Side-chain swaps in a minibinder against an AraC family regulator

The target was an AraC family transcriptional regulator from Gracilibacillus.

Target sequence: MSNYKILEKDAFRFIGFKTKLEGSVNIHAEEFSSQKTEFFKGIIHDGKMALLQPLSESKYGYGVVTTDKKTAYYYAGVRTTQKGIAGTEEVLFSGGKYLVLSDEGGLSRLAFDKLENQAFNQILTNDFEYTYNGKPIAEVLLNGNPADAEVEVWIPIE

Starting binder sequence: MLTDEEIEKELEERIIRAIYEQWVEIWKWAEEGGGASGITFEDLIERFDEVIEELESELEEFRRRR

Predicted starting complex, target first:
């Protein structure tokens, strides 16, 4: 009983600082939640968040999860058409169909965790019309306030 | 009356909230040209770190006592 949409999205570009996620091959593993928070804490303390701000086309940044089927990676960064800065990597999101889940209120990390759990454990089951295609997943903060957040999770599907 | 699980979760959430409030203030500071108000990056880090460290210590003590 999840509120979701299937949307066609245009391709878009993200740049961000990357870290490896440990302890699971599942891109949506719950063990990643604290690792993602600790990564953001470091990004703030290293001054990297302040470097990303002028490049951002939105209020605040994006989280991105990628996988090469053996390792999951997490990025903290921004949607931008501008050149990246030292230490950042580009992630390209393909045009196509996305499963989109949304939530509002509360802490964005908890909302993203909840939405990702719903997507992979309740919606993208064997009976569903589409499957996750293995490409990057976006954790989107729409209102620029991660402490009282309006969020979406974008999962590419086929 | 909160259970041990609920108390632990509340402390964890307060820590995340403090980290996020620090994030918001750093982002605003950068938008305003950084340092224009006389507040330094280090001031913002230190201000929130005191709260974060206190909460992290409280969580560690709670877990140790269980």
């Amino acid at each position: 009983m999840s509120n979701y949409k299937i949307l066609e999205k245009d391709a878009f570009r993200f740049i961000g600082f990357k870290t490896k996620l440990e302890g699971s091959v599942n891109i949506h593993a719950e063990e990643f939640s604290s690792q993602k928070t600790e990564f953001f804490k470091g990004i703030i303390h290293d001054g990297k968040m302040a470097l990303l701000q002028p490049l951002s086309e939105s209020k605040y940044g994006y989280g991105v999860v990628t996988t090469d089927k053996k390792t999951a990676y997490y990025y903290a960064g921004v949607r931008t058409t501008q050149k990246g800065i030292a230490g950042t990597e580009e992630v390209l999101f393909s045009g196509g169909k996305y499963l989109v889940l949304s939530d509002e209120g509360g802490l964005s990390r908890l909302a993203f965790d909840k939405l990702e759990n719903q997507a992979f454990n309740q919606i993208l089951t064997n009976d569903f019309e589409y499957t996750y295609n293995g490409k990057p997943i976006a954790e989107v903060l729409l209102n620029g306030n991660p402490a009282d957040a309006e969020v979406e999770v974008w999962i590419p599907i086929e | 009356m909160l259970t041990d699980e609920e108390i632990e979760k509340e402390l964890e959430e307060r820590i995340i909230r403090a980290i996020y409030e620090q994030w918001v203030e750093i982002w605003k500071w950068a938008e305003e040209g950084g340092g224009a108000s006389g507040i330094t990056f280090e001031d913002l880090i230190e201000r929130f770190d005191e709260v974060i460290e206190e909460l992290e210590s409280e969580l560690e003590e709670f877990r140790r006592r269980r």

Every binding outcome here was computed from a predicted structure, and nothing was measured.

Round 1 made the swap p.Lys28Phe in the binder's first helix, where the lysine had no lasting contact with the target. Binding was expected to be on par with the starting design, which was kept. The phenylalanine found no steady partner either, so its ring probably had nothing to bury itself against.

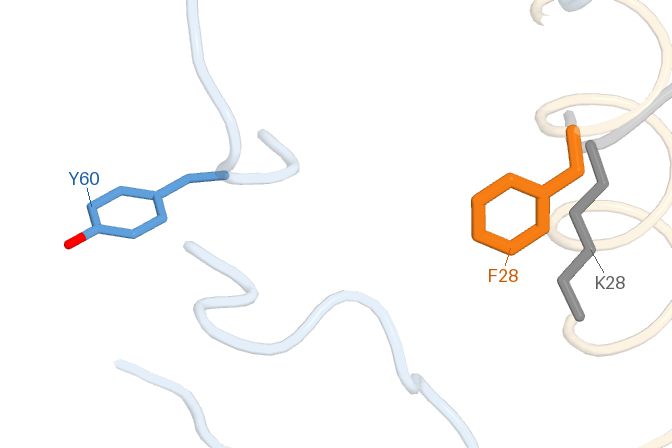
The p.Lys28Phe swap with target Tyr60, showing the old side chain in gray, the new one in orange and the target in blue. Here and below, any dashes link polar atoms that lie close in one sampled model; the description keeps to bonds found in a majority of the models.

Round 2 tried p.Trp23Tyr in the first helix, where the tryptophan lay against target Phe40, Ile44, Met49, Leu141 and Pro146. The swap raised predicted binding, and this became the best design so far. Tyrosine kept only target Phe40, Ile44 and Met49, while binder Glu31 gained a backbone hydrogen bond to target Gln53. Perhaps the smaller ring let the helix settle better while still covering the hydrophobic patch.

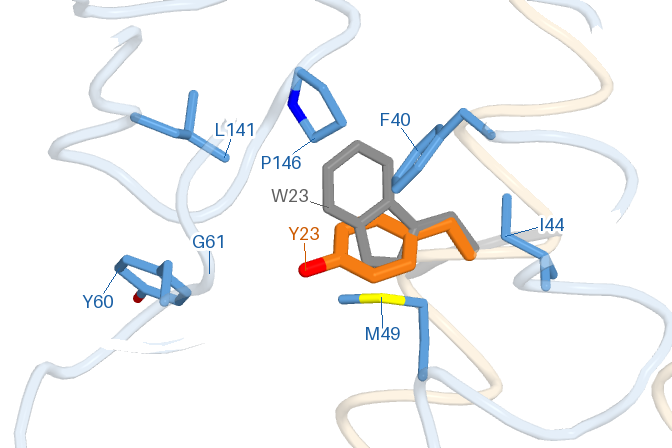
The p.Trp23Tyr swap among target Phe40, Ile44, Met49, Leu141 and Pro146.

Round 3 introduced p.Ile45His in the second helix, where the isoleucine rested on target His45. Engagement was predicted to be impaired, and the swap was dropped. The new histidine made no stable contact, and binder Trp27 lost its hold on target Tyr60 and the Lys59 backbone. A polar ring seemed a poor substitute for aliphatic packing.

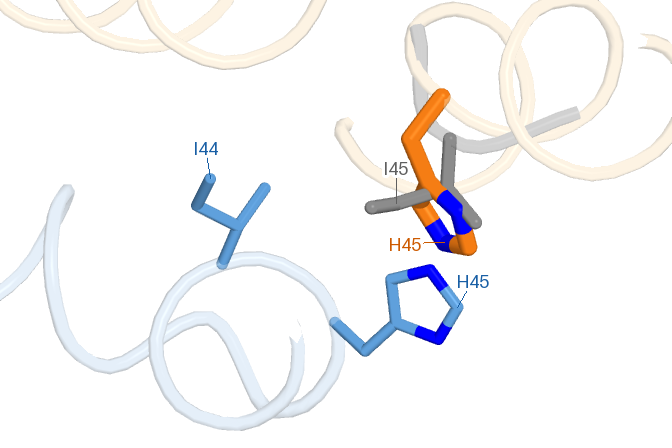
Binder p.Ile45His beside target Ile44 and His45.

Round 4 replaced the same isoleucine, still against target His45, through p.Ile45Met. The prediction showed no real change from the best design so far, so isoleucine stayed. Methionine touched target His45 and also reached Ile44. Together with the histidine result, this suggested that the position needed a nonpolar chain but gained little from extra reach.

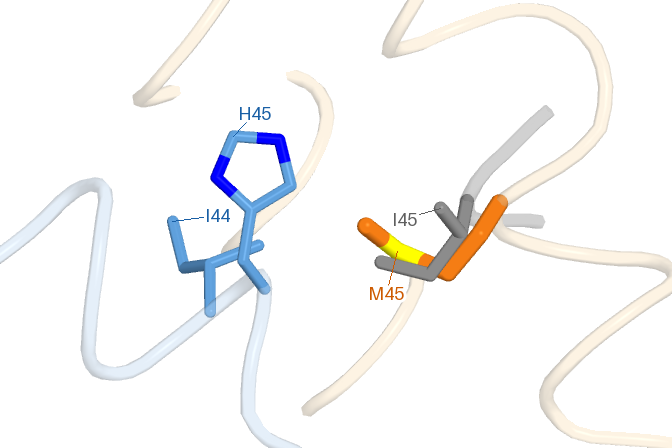
Binder p.Ile45Met beside target Ile44 and His45.

Round 5 paired p.Ile16Glu with p.Tyr20Glu in the first helix. The isoleucine had touched target Leu107; the tyrosine had touched target Phe40, Leu107 and Pro146 and hydrogen-bonded to Ser108 and the Arg109 backbone. The computed consequence for complex formation was a loss, and neither swap was kept. Binder Glu16 hydrogen-bonded to target Thr37, while binder Glu20 bonded to target Ser108 and the backbones of Ser108 and Arg109. These bonds may not have repaid the cost of stripping water from two nearby carboxylates, though the pairing hid which swap was responsible.

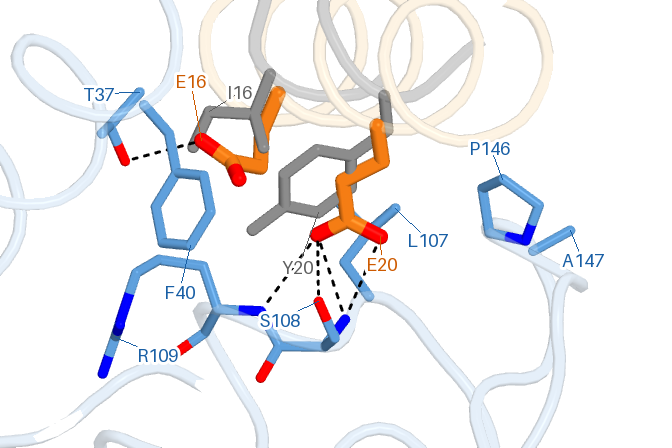
The p.Ile16Glu and p.Tyr20Glu swaps with target Thr37, Leu107, Ser108 and Arg109.

Round 6 combined p.Glu13Trp and p.Ile19Asp in the first helix. The glutamate had lain against target Leu107 and Leu110, and the isoleucine against target Lys41. The result was a large predicted loss relative to the best design so far. The binder could not be placed reliably, so there were no new contacts to explain it.

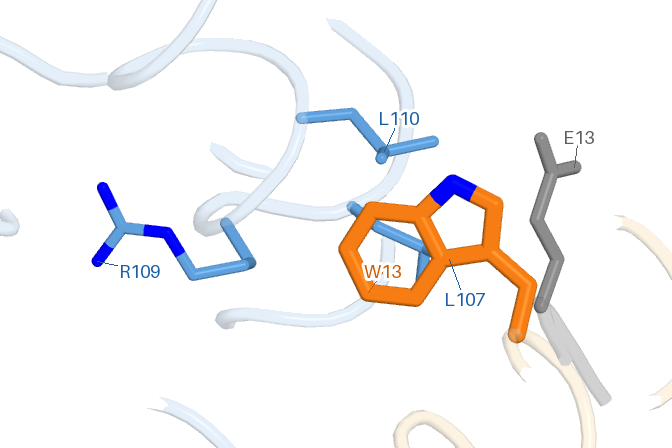
The p.Glu13Trp swap, overlaid on the earlier design's pose, with target Leu107, Arg109 and Leu110.

Round 7 made p.Arg17Ala, removing a first-helix arginine that touched target Leu107 and Ala147 and hydrogen-bonded to the latter's backbone. Binding was expected to match the best design so far, and arginine stayed. Alanine only grazed target Leu107, which suggested that the arginine's contacts had been worth little overall.

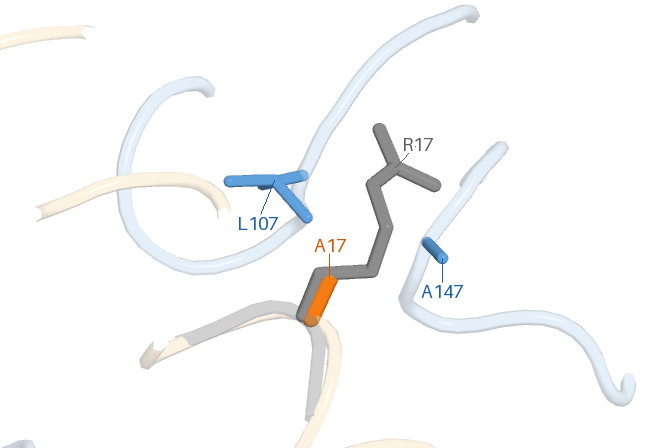
The p.Arg17Ala swap near target Leu107 and Ala147.

Round 8 joined p.Ile19Ser to p.Phe41Leu. The isoleucine had leaned on target Lys41, and the second-helix phenylalanine on target Gly47, in a loop. The pair lowered predicted binding sharply and was discarded. No dependable binding arrangement emerged. Both swaps removed nonpolar surface, a plausible cause that could not be pinned on either one.

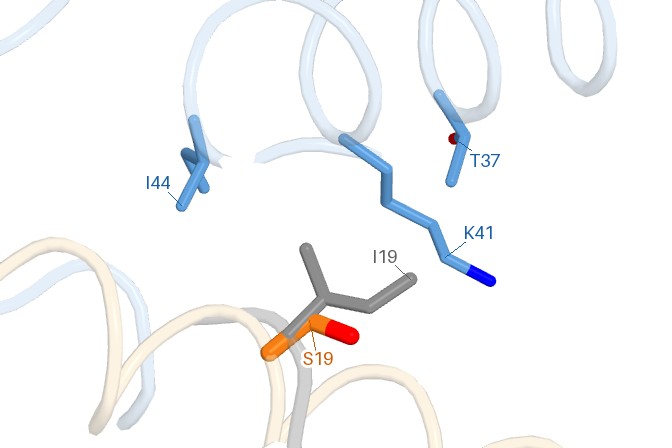
The p.Ile19Ser swap with target Thr37, Lys41 and Ile44.

Round 9 tested p.Ile19Glu with p.Asp49Tyr, changing the isoleucine on target Lys41 and a second-helix aspartate that hydrogen-bonded to target His45. Engagement was predicted to be severely impaired, and the binder's position became uncertain. An acid near a lysine can form a salt bridge, but covering the lysine's hydrocarbon stem may have mattered more here. Replacing the aspartate could equally have done the damage.

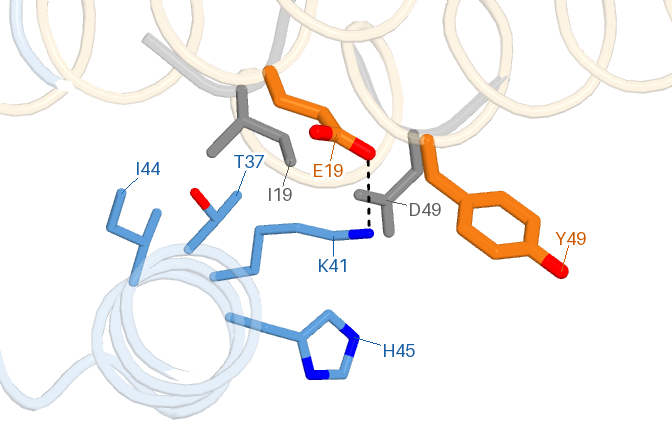
The p.Ile19Glu and p.Asp49Tyr swaps with target Lys41, Ile44 and His45.

Round 10 brought p.Trp27Asp and p.Glu31His to the first helix. The tryptophan had contacted target Met49, Gln53, Ser56, Tyr60 and Val78 and hydrogen-bonded to the Lys59 backbone; the glutamate had met target Gln53 through packing and a backbone hydrogen bond. The modelled outcome was a regression from the best design so far. Histidine still hydrogen-bonded to target Gln53, but aspartate merely brushed it, and binder Val24 and Ala30 lost their packing. Vacating the tryptophan's site seemed the likelier cause, although it was not isolated.

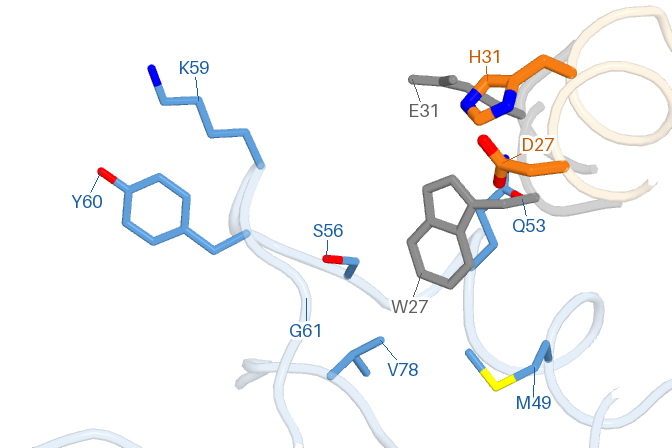
The p.Trp27Asp and p.Glu31His swaps with target Met49, Gln53, Lys59, Tyr60 and Val78.

Round 11 coupled p.Ala30Lys with p.Phe41Asn. The first-helix alanine had sat against target Ala50 and Gln53, and the phenylalanine against target Gly47. Complex formation suffered a large predicted loss, and no trustworthy model of the contacts remained. Crowding by the lysine, loss of the flat ring over the glycine, or both might have been responsible.

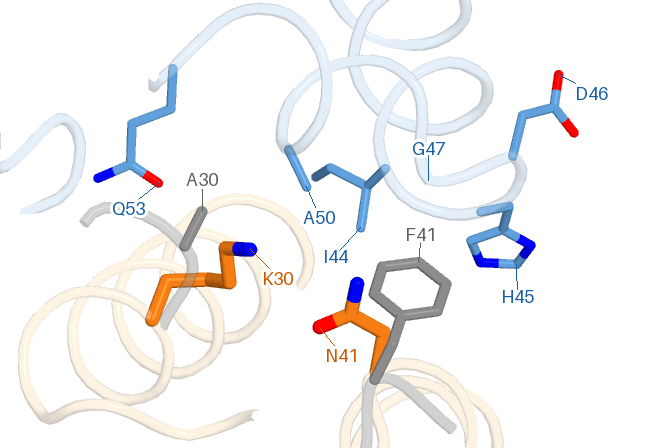
The p.Ala30Lys and p.Phe41Asn swaps with target Gly47, Ala50 and Gln53.

Round 12 used p.Ala30Arg and p.Asp49Ser, replacing the alanine on target Ala50 and Gln53 and the aspartate bonded to target His45. Computed binding fell far below that of the best design so far. The binder shifted: arginine touched only target Ala50, serine hardly reached target His45, and binder Trp27 came away from target Met49, Ser56 and the Lys59 backbone. The long arginine may have pried the helix out of place, with the lost aspartate bond possibly contributing.

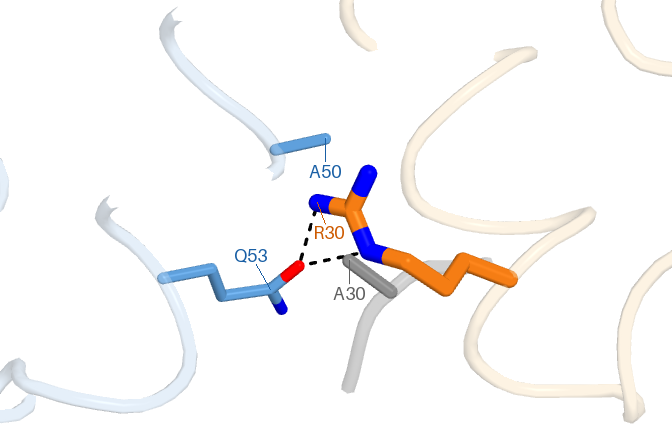
The p.Ala30Arg swap beside target Ala50 and Gln53.

Round 13 combined p.Tyr23Leu and p.Asp49Val. The tyrosine had covered target Phe40, Ile44 and Met49, while the aspartate had bonded to target His45. Binding was expected to be much weaker than for the best design so far, and the binder had no convincing placement. Leucine lacks the ring and valine cannot make the side-chain hydrogen bond, so either swap could have mattered.

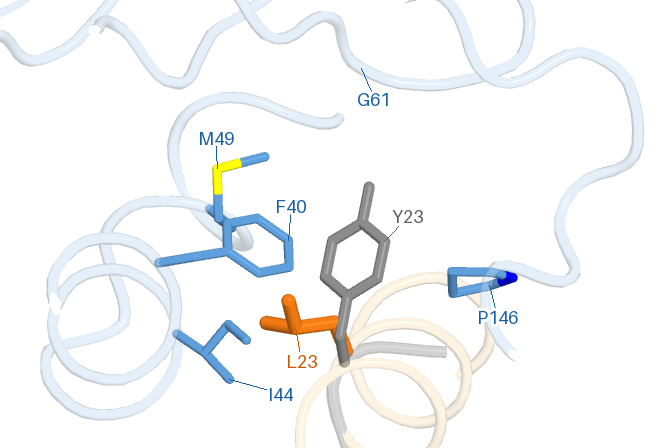
The p.Tyr23Leu swap, overlaid on the earlier design's pose, with target Phe40, Ile44 and Met49.

Round 14 made p.Tyr23Asp alone, at the same contact with target Phe40, Ile44 and Met49. This lowered predicted binding greatly and left the complex poorly defined. A short, charged side chain probably could neither fill that hydrophobic patch nor tolerate burial in it.

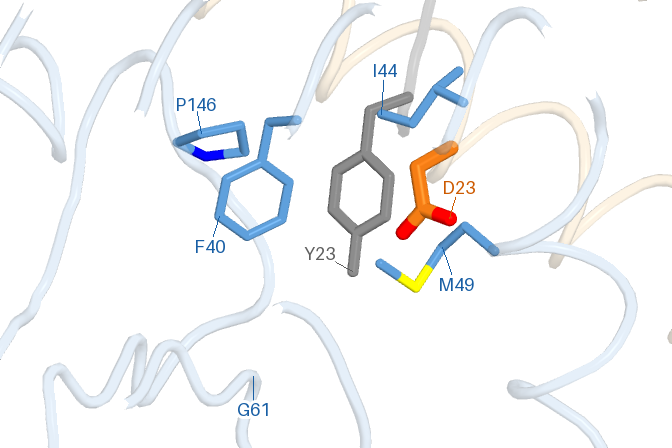
The p.Tyr23Asp swap with target Phe40, Ile44 and Met49.

Round 15 paired p.Ile16Glu with p.Tyr23Met, altering the isoleucine on target Leu107 and the tyrosine on target Phe40, Ile44 and Met49. Engagement was predicted to be impaired, and the pair was set aside. Methionine retained the tyrosine's partners, but glutamate moved to target Thr37, and binder Tyr20 lost target Leu107 and its bonds to Ser108 and Arg109. Since p.Ile16Glu had also featured in round 5, it looked suspect, though methionine was not cleared.

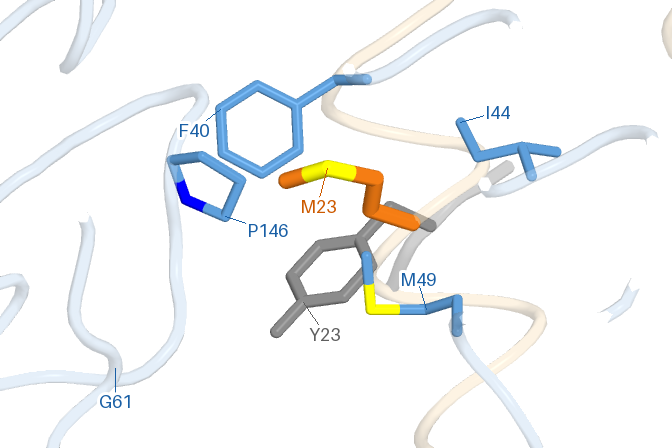
The p.Tyr23Met swap with target Phe40, Ile44 and Met49.

Round 16 tried p.Glu31Gln, where the glutamate lay against target Gln53 and made a backbone hydrogen bond to it. The prediction was essentially unchanged from the best design so far, and glutamate stayed. Glutamine preserved both interactions, so the charge was apparently dispensable.

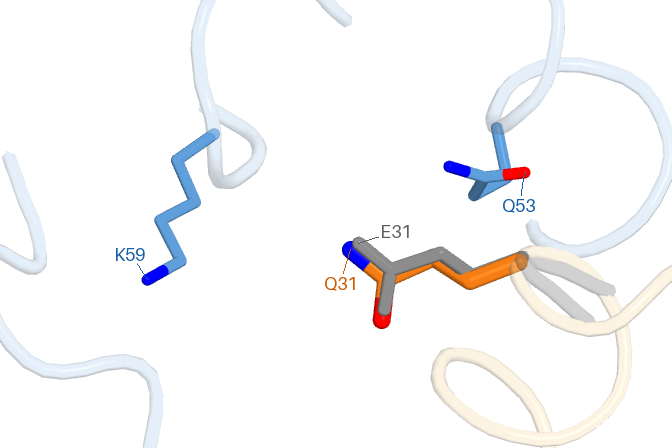
The p.Glu31Gln swap near target Gln53 and Lys59.

Round 17 combined p.Tyr20Glu with p.Ile52Met. The tyrosine had touched target Phe40, Leu107 and Pro146 and bonded to Ser108 and the Arg109 backbone; the second-helix isoleucine had scarcely reached target Lys41. The computed consequence was a gain, and both swaps joined Tyr23 in the best design so far.

Binder Glu20 hydrogen-bonded to target Ser108 and the backbones of Ser108 and Arg109, and binder Met52 settled against target Lys41. Binder Tyr23 also gained a bond to the target Gly61 backbone, while binder Val24 and Ile26 reached target Gly144 and Ala50, respectively. A carboxylate suits a loop's exposed backbone amides and methionine offers extra reach, so either could have helped. Glu20 had made the same bonds in round 5, which again pointed to p.Ile16Glu as that round's likely liability.

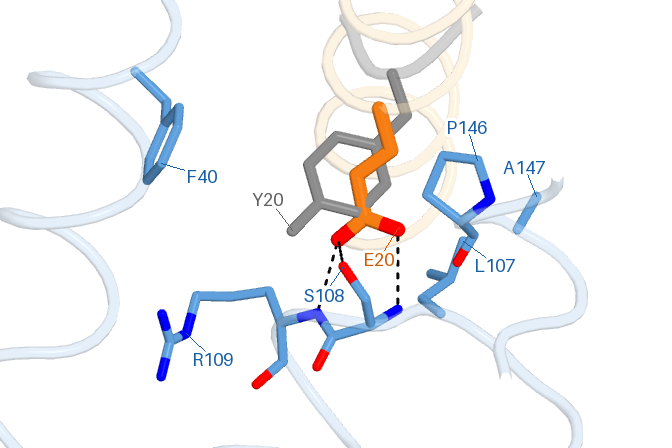
The p.Tyr20Glu swap with target Leu107, Ser108, Arg109 and Pro146.

Round 18 put p.Glu25Arg and p.Ile26Val into the first helix. The glutamate had no regular target partner, and the isoleucine touched target Ala50. The result was predicted parity with the best design so far, so neither was adopted. Arginine stayed out of the interface, while valine touched target Ile44 and Ala50, apparently serving about as well as isoleucine.

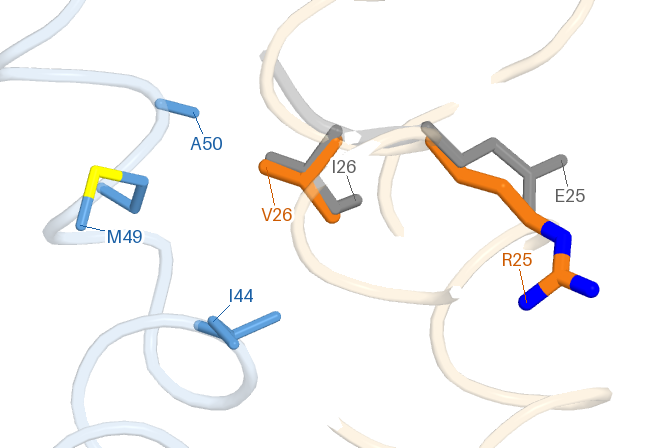
The p.Glu25Arg and p.Ile26Val swaps with target Ile44, Met49 and Ala50.

Round 19 made p.Phe48Met and p.Glu56Asp in the second helix. The phenylalanine had rested on target Lys41, and the glutamate had formed a salt bridge with that lysine while lying near the like-charged target Glu38. Binding was expected to be on par with the best design so far, which stood. Methionine touched target Lys41, Ile44 and His45, whereas aspartate lost the salt bridge. Broader packing or reduced repulsion may have offset that loss.

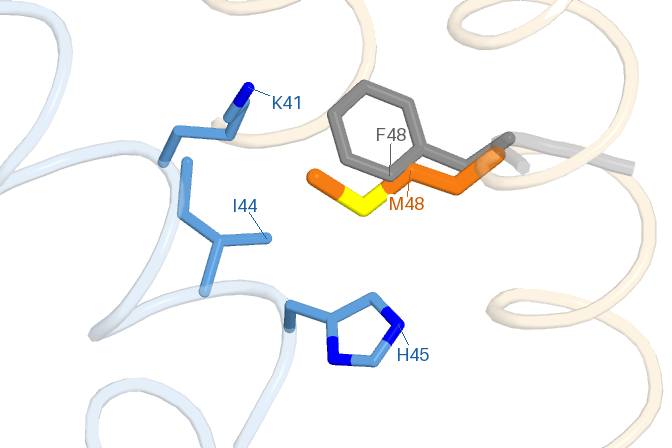
The p.Phe48Met swap with target Lys41, Ile44 and His45.

The best design overall came from round 17 and carried p.Tyr20Glu, p.Trp23Tyr and p.Ile52Met. It was predicted to bind far better than the starting design, with a confidently modelled interface.

Final binder sequence: MLTDEEIEKELEERIIRAIEEQYVEIWKWAEEGGGASGITFEDLIERFDEVMEELESELEEFRRRR

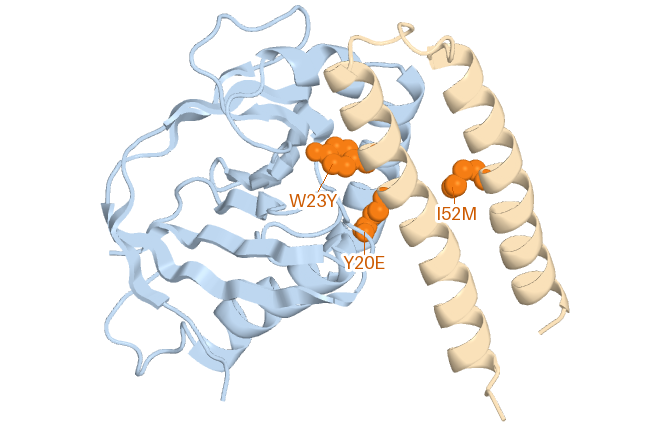
The final complex, with the target in pale blue, the binder in pale orange and the side chains changed from the start as orange spheres.

The predictions favored an interface carried mainly by the binder's first helix. Tyrosine did best of the residues tried at position 23, over target Phe40, Ile44 and Met49, and was the only improvement isolated by a single swap. Paired swaps supported, less directly, a large aromatic at binder position 27 against target Met49, Tyr60 and Val78, and a small residue at position 30 against target Ala50 and Gln53. At the target's Leu107 to Arg109 segment, the favored combination was a nonpolar binder Ile16 and a hydrogen-bond-accepting Glu20.

The predictions also favored nonpolar binder residues at 19 and 52 around target Lys41, binder Phe41 over target Gly47, and a nonpolar residue at binder position 45 plus Asp49 beside target His45. Binder positions 17, 25, 26, 28, 31, 48 and 56 tolerated the swaps tried without benefit. The clearest things to avoid were aspartate at binder position 23 and histidine at 45. With the caution that they were only tested in pairs, the predictions also disfavored acids at 16 or 27, polar residues at 19, long basic chains at 30, and replacing Phe41 or Asp49.